The binder covers a largely hydrophobic surface on a CENP-V/GFA domain-containing protein from Dyella, formed by a helix near the C-terminus and the loops and strand beside it. The starting design is a 63-residue minibinder that lays two helices across this surface. All structures and binding effects here are computed rather than measured, so any of them may be mistaken.

Target sequence: MASIVKTIHQRSACACGASGTHIDGATVARFVCHCRICQSLYQQPWADVVVFRPGAITLSVPNELTFRQYRAFPALNRGVCAACGSPVAAFTPGASLIGLAFVPSRTFEHPEDLPPATQHIFYDSRVADVEDDLPKVSGYWPSERAVIGMIMRGLMAKPA

Starting binder sequence: HRERDEEFVREMRKFWREVLEEAREAFREALRNGASSSRVRAVLRFLIKIMYEFQQALAEHNQ

Predicted complex (target, then binder):
């Protein structure tokens, strides 16, 4: 059984190749978000996202990322490739006490090496049912609680 | 509306209580398993960040 917290050394990039990251660090969490922001931004029914500490992520140079905040709470600066429109990396704002980074699983060169996703969130906004055994969390507050729980456990756990 | 305001505060208090309960479980497990001080500090900082965002949400609600 693969650990949720796993050290990753690989690149990620949008399909067009203009924007990407170098990842060197442990995963904190992985989940599938069905919210409408993710649907619109990803042009998909959902977003499969891996969470890291920001120190694990170095943006490729050069890159075409444009950062934008799509909602006020919780705040997240989402980086989208200006050339192709694909999300590549998102970061919690500025000088917070602890930062987090969010990278779409589909952008990884070797997504098969990533730990498995553990939950679906904002499932009440889903486009279609998903047939798997993962917990499916609906509603704003329960979904936010699920994300916080996943992050706390990932930050606490030792990498496998 | 005052009814929605009261429900909003009630939901936020429930959310926070549940987060604290989950944090207590995580800390108890970490103590049993010998978690490093750096990992404990990271979780504490994350909880403080959530508290900060919580307080900002309450301040905005009261305006």
């Amino acid at each position: 059984m693969a650990s949720i917290v796993k050290t990753i050394h690989q690149r990620s990039a949008c399909a067009c190749g203009a924007s990407g990251t170098h990842i060197d660090g442990a995963t904190v969490a992985r989940f599938v978000c069905h919210c409408r922001i993710c649907q619109s931004l990803y042009q998909q029914p959902w977003a499969d996202v891996v969470v890291f500490r920001p120190g694990a992520i170095t943006l490729s140079v050069p890159n075409e990322l444009t950062f934008r905040q799509y909602r006020a709470f919780p705040a997240l600066n989402r980086g989208v490739c200006a050339a192709c429109g694909s999300p590549v990396a998102a970061f919690t704002p500025g000088a917070s006490l602890i930062g987090l980074a969010f990278v779409p699983s589909r952008t990884f060169e070797h997504p098969e090496d990533l730990p498995p996703a553990t939950q679906h969130i904002f499932y009440d906004s889903r486009v279609a049912d998903v047939e798997d055994d993962l917990p499916k969390v609906s509603g704003y507050w329960p979904s936010e609680r699920a994300v916080i729980g996943m992050i706390m456990r990932g930050l606490m756990a030792k990498p496998a | 509306h005052r009814e929605r305001d009261e429900e909003f505060v009630r939901e936020m208090r429930k959310f926070w209580r549940e987060v604290l309960e989950e944090a207590r479980e995580a800390f108890r497990e970490a103590l049993r398993n010998g978690a490093s001080s750096s990992r404990v500090r990271a979780v504490l900082r994350f909880l403080i960040k959530i508290m900060y965002e919580f307080q900002q949400a309450l301040a905005e609600h009261n305006q």

The target's helix presents Trp141, Ile148, Ile151, Met152, Leu155 and Met156, flanked by the charged Arg145 and Arg153. Phe73, Leu97, Ile98 and Leu100 lie alongside. Each candidate makes its swaps in the binder and is compared with the current lead, initially the starting design.

The first candidate is Val40Met/Phe46Tyr, both in the binder's second helix. Val40 only grazes the target's Met156, while Phe46 sits among Ile98, Leu100, Ile148, Ile151, Met152 and Leu155. Carrying these swaps, the binder is predicted to bind better than the starting design. Met40 packs against Met156, Tyr46 keeps the same neighbours, and the binder's Phe54 gains contact with Phe73. Methionine's longer reach may help, but the credit cannot be divided. This becomes the current lead.

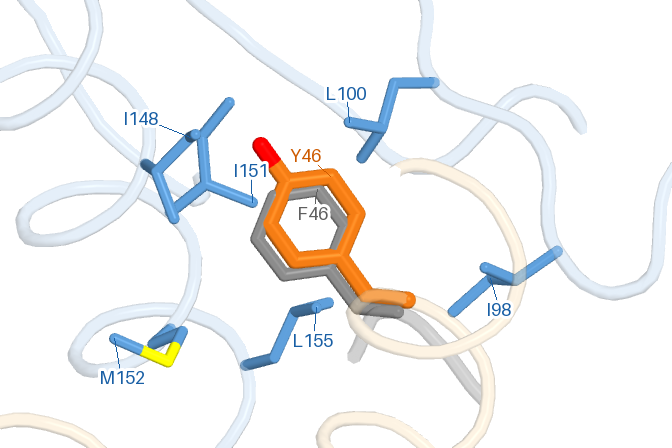
Phe46Tyr among the target's Ile98, Leu100, Ile148, Ile151, Met152 and Leu155, with the old side chain gray, the new one orange and target residues blue. Dashes in these pictures mark polar contacts in a single prediction; the text counts only contacts that most of the models share.

Next is Phe8Leu/Tyr46Lys. Phe8, in the first helix, brushes the target's Trp141, and Tyr46 fills the hydrophobic patch just described. In this model, the pair appears to leave the binder far worse at binding the target. No reliable pose emerges, so the new contacts are unknown. Putting a charge among nonpolar side chains is the likelier cause, though Leu8 may contribute.

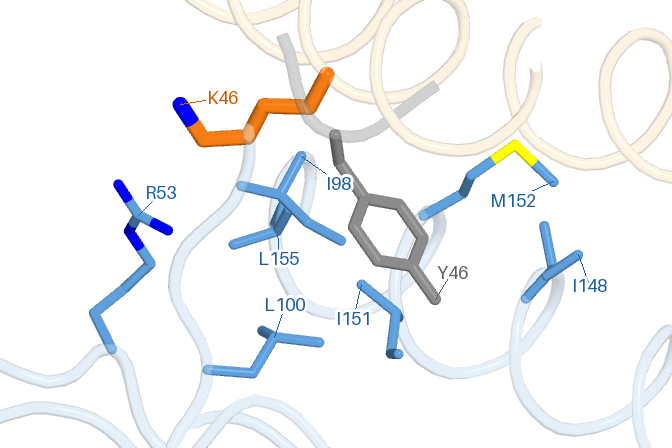
Tyr46Lys with the target's Arg53, Ile98, Leu100, Ile148, Ile151, Met152 and Leu155.

Ala30Gly removes a first-helix methyl group that rests on the target's Met156. For this swap, the model expects binding to rise. Gly30 hardly touches Met156, but the binder's loop residue Ala35 now packs on it, and Glu22 meets Gly149. Glycine usually costs helix stability, yet here it may let the binder settle closer. The swap is carried forward.

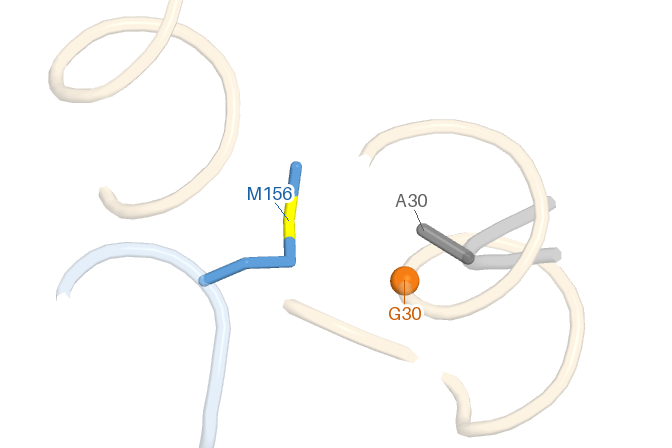
Ala30Gly beside the target's Met156.

Val43Ile/Lys49His alters the second helix, where Val43 contacts the target's Met152, Leu155 and Met156, and Lys49 lies along Thr92, Ser96 and Ile98. Due to these swaps, the predicted interaction is badly undermined. Ile43 loses Leu155, and His49 trades Ser96 for Pro93. The binder's Phe27 and Ala35 leave Met156 and its Arg45 leaves Ile98, although Met12 gains Trp141. Isoleucine's extra carbon may wedge the surfaces apart, but neither swap is tested alone.

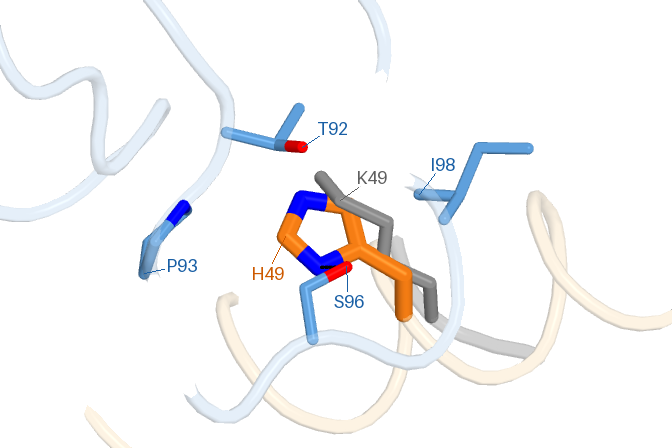
Lys49His near the target's Thr92, Pro93, Ser96 and Ile98.

In Gly30Lys/Arg45Met, the outgoing glycine is at the fringe of the target's Met156, and the arginine leans on Ile98. Carrying both, the binder is expected to bind far worse than the current lead. Lys30 reaches Met156 and Met45 keeps Ile98, but the binder's Ala35 loses Met156 and Tyr46 loses Ile98. Its Glu22 shifts from Gly149 to Met152, and Lys49 hydrogen-bonds to the Pro93 backbone. A long side chain at 30 plausibly undoes the close fit, though Met45 may share the blame.

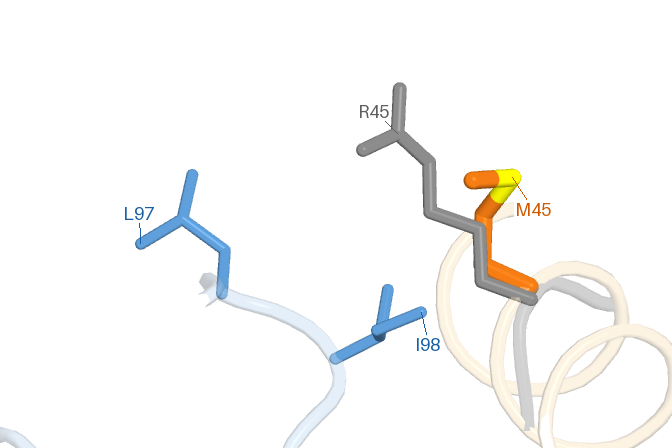
Arg45Met beside the target's Leu97 and Ile98.

Met12Leu/Phe54Leu changes one residue in each helix. Met12 has no stable target contact in the current lead, while Phe54 touches the target's Phe73 and Trp141. In this model, the swaps appear to leave the binder better at binding. Leu12 makes no lasting contact either, and Leu54 keeps both aromatic partners. The binder's Glu11 gains a hydrogen bond to Trp141, and Phe15 reaches Phe73. A smaller residue at 54 may give these neighbours room, although Leu12 could act through the binder's fold. Both swaps enter the current lead.

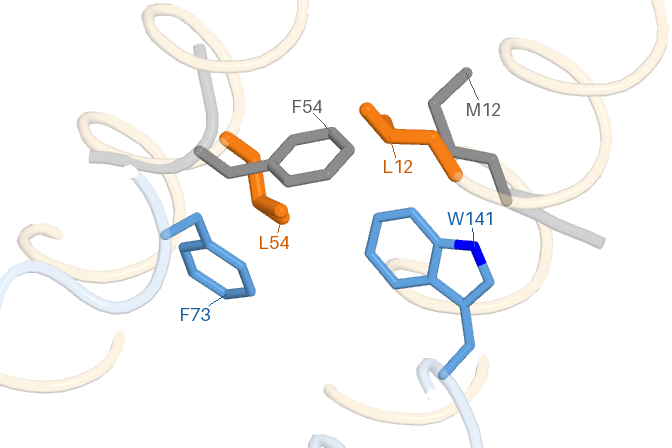
Phe54Leu and Met12Leu with the target's Phe73 and Trp141.

Glu11Lys reverses the charge of the first-helix residue that packs on the target's Trp141 and hydrogen-bonds to it. For this swap, the model expects binding to hold. Lys11 keeps the packing without the hydrogen bond, suggesting that the bond adds little. The current lead keeps Glu11.

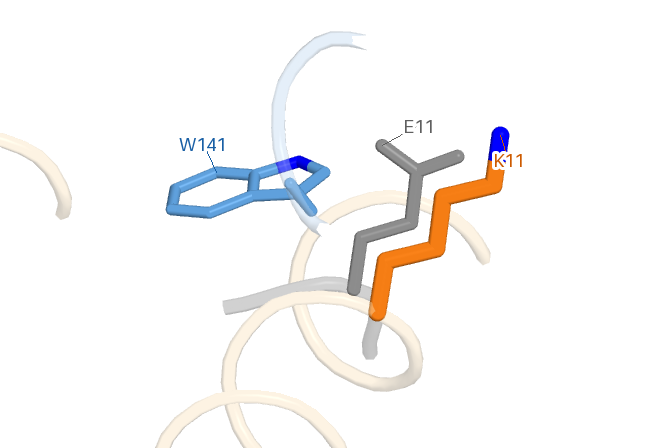
Glu11Lys beside the target's Trp141.

Leu47Ile reshapes a second-helix side chain lying against the target's Met152. With this swap, the modelled interaction is essentially undisturbed. Ile47 also touches Met152, so either isomer seems to supply enough nonpolar surface. Leu47 stays.

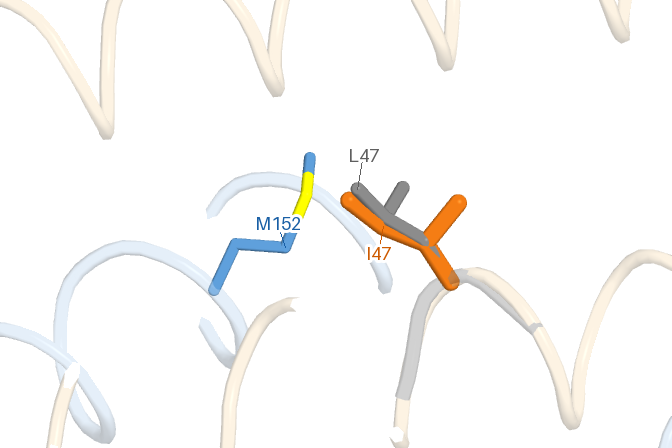
Leu47Ile against the target's Met152.

Glu22Tyr/Gly30Leu enlarges two first-helix residues. Glu22 forms a salt bridge with the target's Arg145, and Gly30 skims Met156. Carrying this pair, the binder is predicted to bind far worse than the current lead. The model finds no trustworthy pose. Losing the salt bridge, crowding position 30, or both could be responsible.

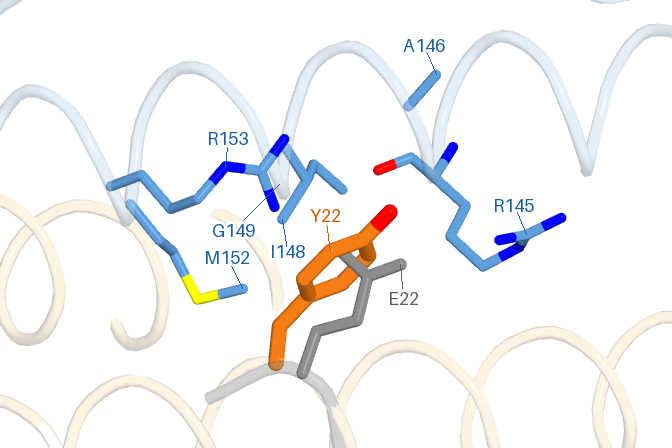
Glu22Tyr, laid onto the earlier design's pose, near the target's Arg145, Ile148, Gly149, Met152 and Arg153.

Glu22Trp/Val43Leu replaces the same salt-bridging glutamate, together with the valine that meets the target's Met152, Leu155 and Met156. In this model, the binder appears far worse at binding, and its placement is again uncertain. Both aromatic replacements at 22 remove a charge that suits the nearby target arginines. However, each comes with added bulk at another position, so the case for glutamate is only suggestive.

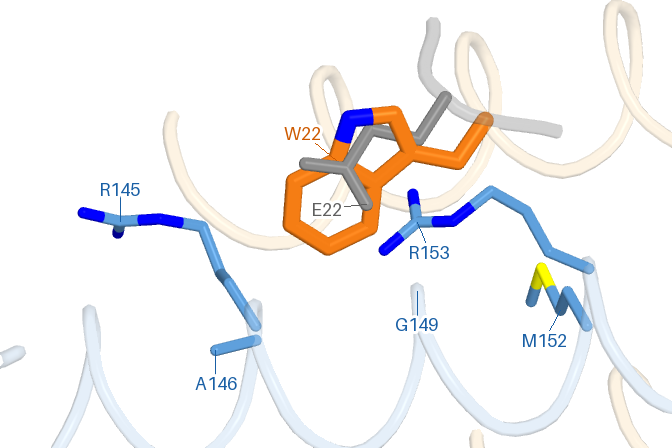
Glu22Trp near the target's Arg145, Gly149, Met152 and Arg153.

Ala26Val enlarges a first-helix residue that only just reaches the target's Met156. For this swap, the model expects binding to rise. Val26 packs against Met152, Arg153 and Met156, probably filling space that alanine leaves empty. It joins the current lead.

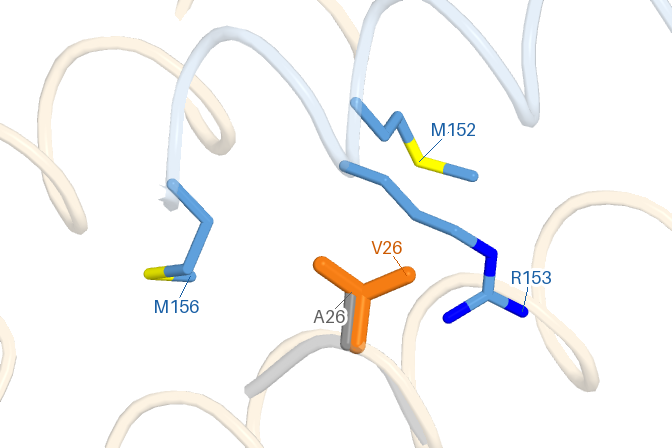
Ala26Val against the target's Met152, Arg153 and Met156.

Glu11Lys/Arg45Leu removes the glutamate that hydrogen-bonds to the target's Trp141 and the arginine that rests on Ile98. With these swaps, the predicted interaction is about as strong as before. Lys11 and Leu45 each keep the packing, so neither original charge seems essential. This also points toward Lys30 in the earlier Gly30Lys/Arg45Met result, although leucine and methionine need not behave alike. Neither swap is kept.

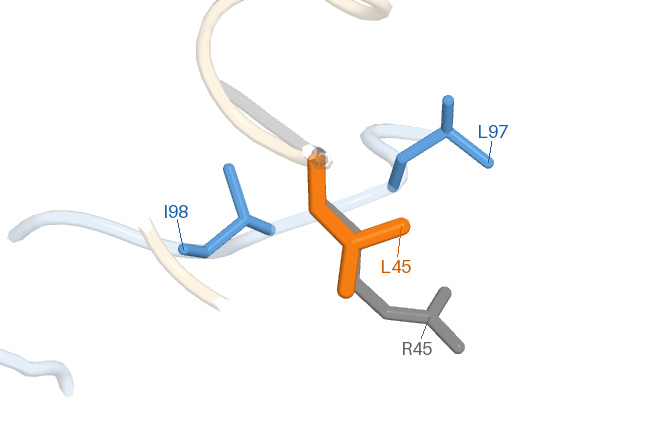
Arg45Leu beside the target's Leu97 and Ile98.

Glu18Arg reverses a first-helix charge that packs against the target's Arg145 and forms a salt bridge with it. Carrying this swap, the binder is predicted to bind like the current lead. Arg18 still touches Arg145, now with like charges close together. The contacts do not explain this tolerance, though water may screen the charges. Glu18 is retained.

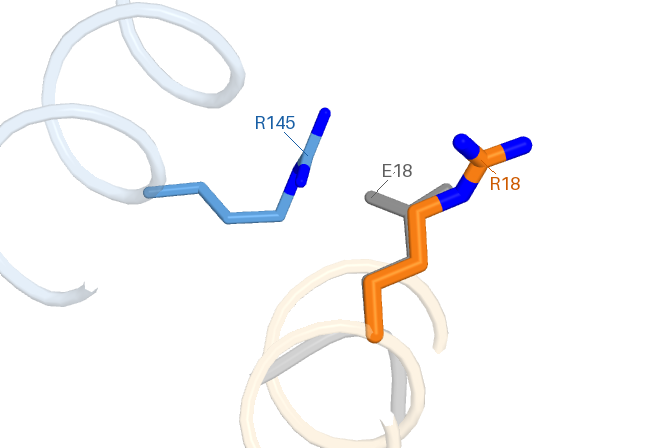
Glu18Arg beside the target's Arg145.

In Asp5Leu/Lys49Ser, the aspartate has no regular target partner, and the lysine runs along the target's Thr92, Ser96 and Ile98. In this model, the pair appears to leave the binder no better or worse at binding. Leu5 remains uninvolved. Ser49 hydrogen-bonds to Ser96 and the Leu97 backbone, and the binder's Glu53 to the Ala75 backbone. These bonds may simply offset the lost packing. The current lead is unchanged.

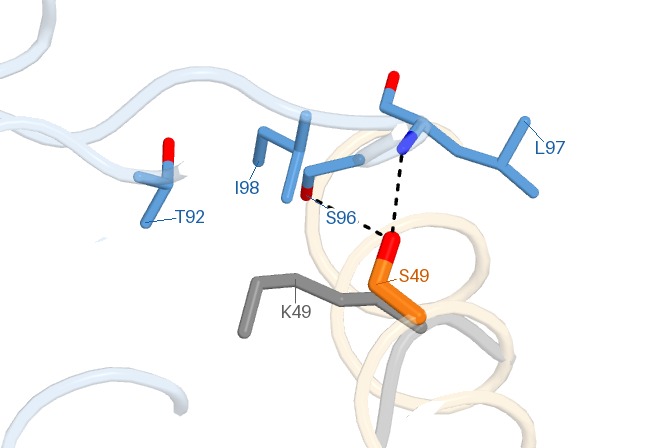
Lys49Ser with the target's Thr92, Ser96, Leu97 and Ile98.

His1Asn/Lys49Phe changes the same lysine, along with an N-terminal histidine that makes no consistent target contact. For this pair, the model expects binding to hold. Asn1 finds no steady partner, while Phe49 packs on the target's Thr92, Pro93 and Ser96. The binder's Glu53 bonds to the Ala75 backbone, but its Ile48 loses Leu97 and its Arg39 approaches the like-charged Arg53. Position 49 seems to accept very different side chains, which makes Ile43 the stronger suspect in Val43Ile/Lys49His. Neither swap is adopted.

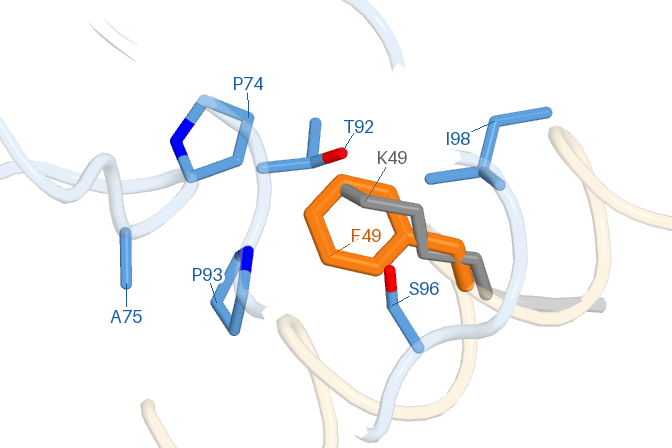
Lys49Phe near the target's Pro74, Ala75, Thr92, Pro93, Ser96 and Ile98.

Val43Tyr puts a ring where valine nestles against the target's Met152, Leu155 and Met156. Due to this swap, the predicted interaction is severely undermined. Tyr43 keeps both methionines but loses Leu155. The binder's Phe27 and Ala35 come off Met156, and Phe15 comes off Phe73. This single swap suggests that extra bulk at 43 pries the interface open, consistent with the isoleucine and leucine candidates. Val43 stays.

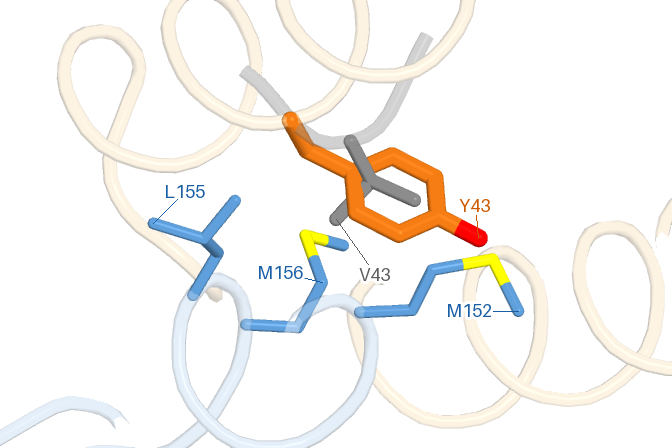
Val43Tyr against the target's Met152, Leu155 and Met156.

The best design overall is the lead that took up Ala26Val, carrying Met12Leu/Ala26Val/Ala30Gly/Val40Met/Phe46Tyr/Phe54Leu. It is predicted to bind far better than the starting design, with a confidently modelled interface. In it, the binder's Glu22 and Glu29 form salt bridges with the target's Arg153.

Final binder sequence: HRERDEEFVRELRKFWREVLEEAREVFREGLRNGASSSRMRAVLRYLIKIMYELQQALAEHNQ

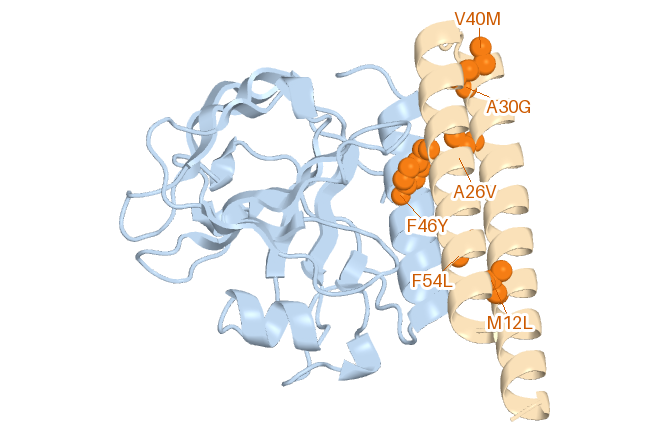
The whole final complex, with the target pale blue, the binder pale orange and the side chains that differ from the start as orange spheres.

For this target, the predictions favor closely fitted hydrophobic packing along its helix. Around the target's Met152, Leu155 and Met156, they favor a binder with valine at 26 and 43, glycine at 30, and leucine or isoleucine at 47. Methionine at 40 and tyrosine at 46 are favored as a pair, with the ring covering the patch between Ile98 and Leu155. At the other end, the binder's Phe15 and Leu54 cover the target's Phe73 and Trp141, with Leu54 favored in combination with Leu12.

Binder positions 11, 18, 45 and 49 appear permissive, and new hydrogen bonds around 49 bring no net predicted gain. The clearest thing to avoid is added bulk at 43. On the less direct evidence of paired swaps, the predictions also disfavor long side chains at 30, a charge at 46, and an aromatic ring in place of the glutamate at 22.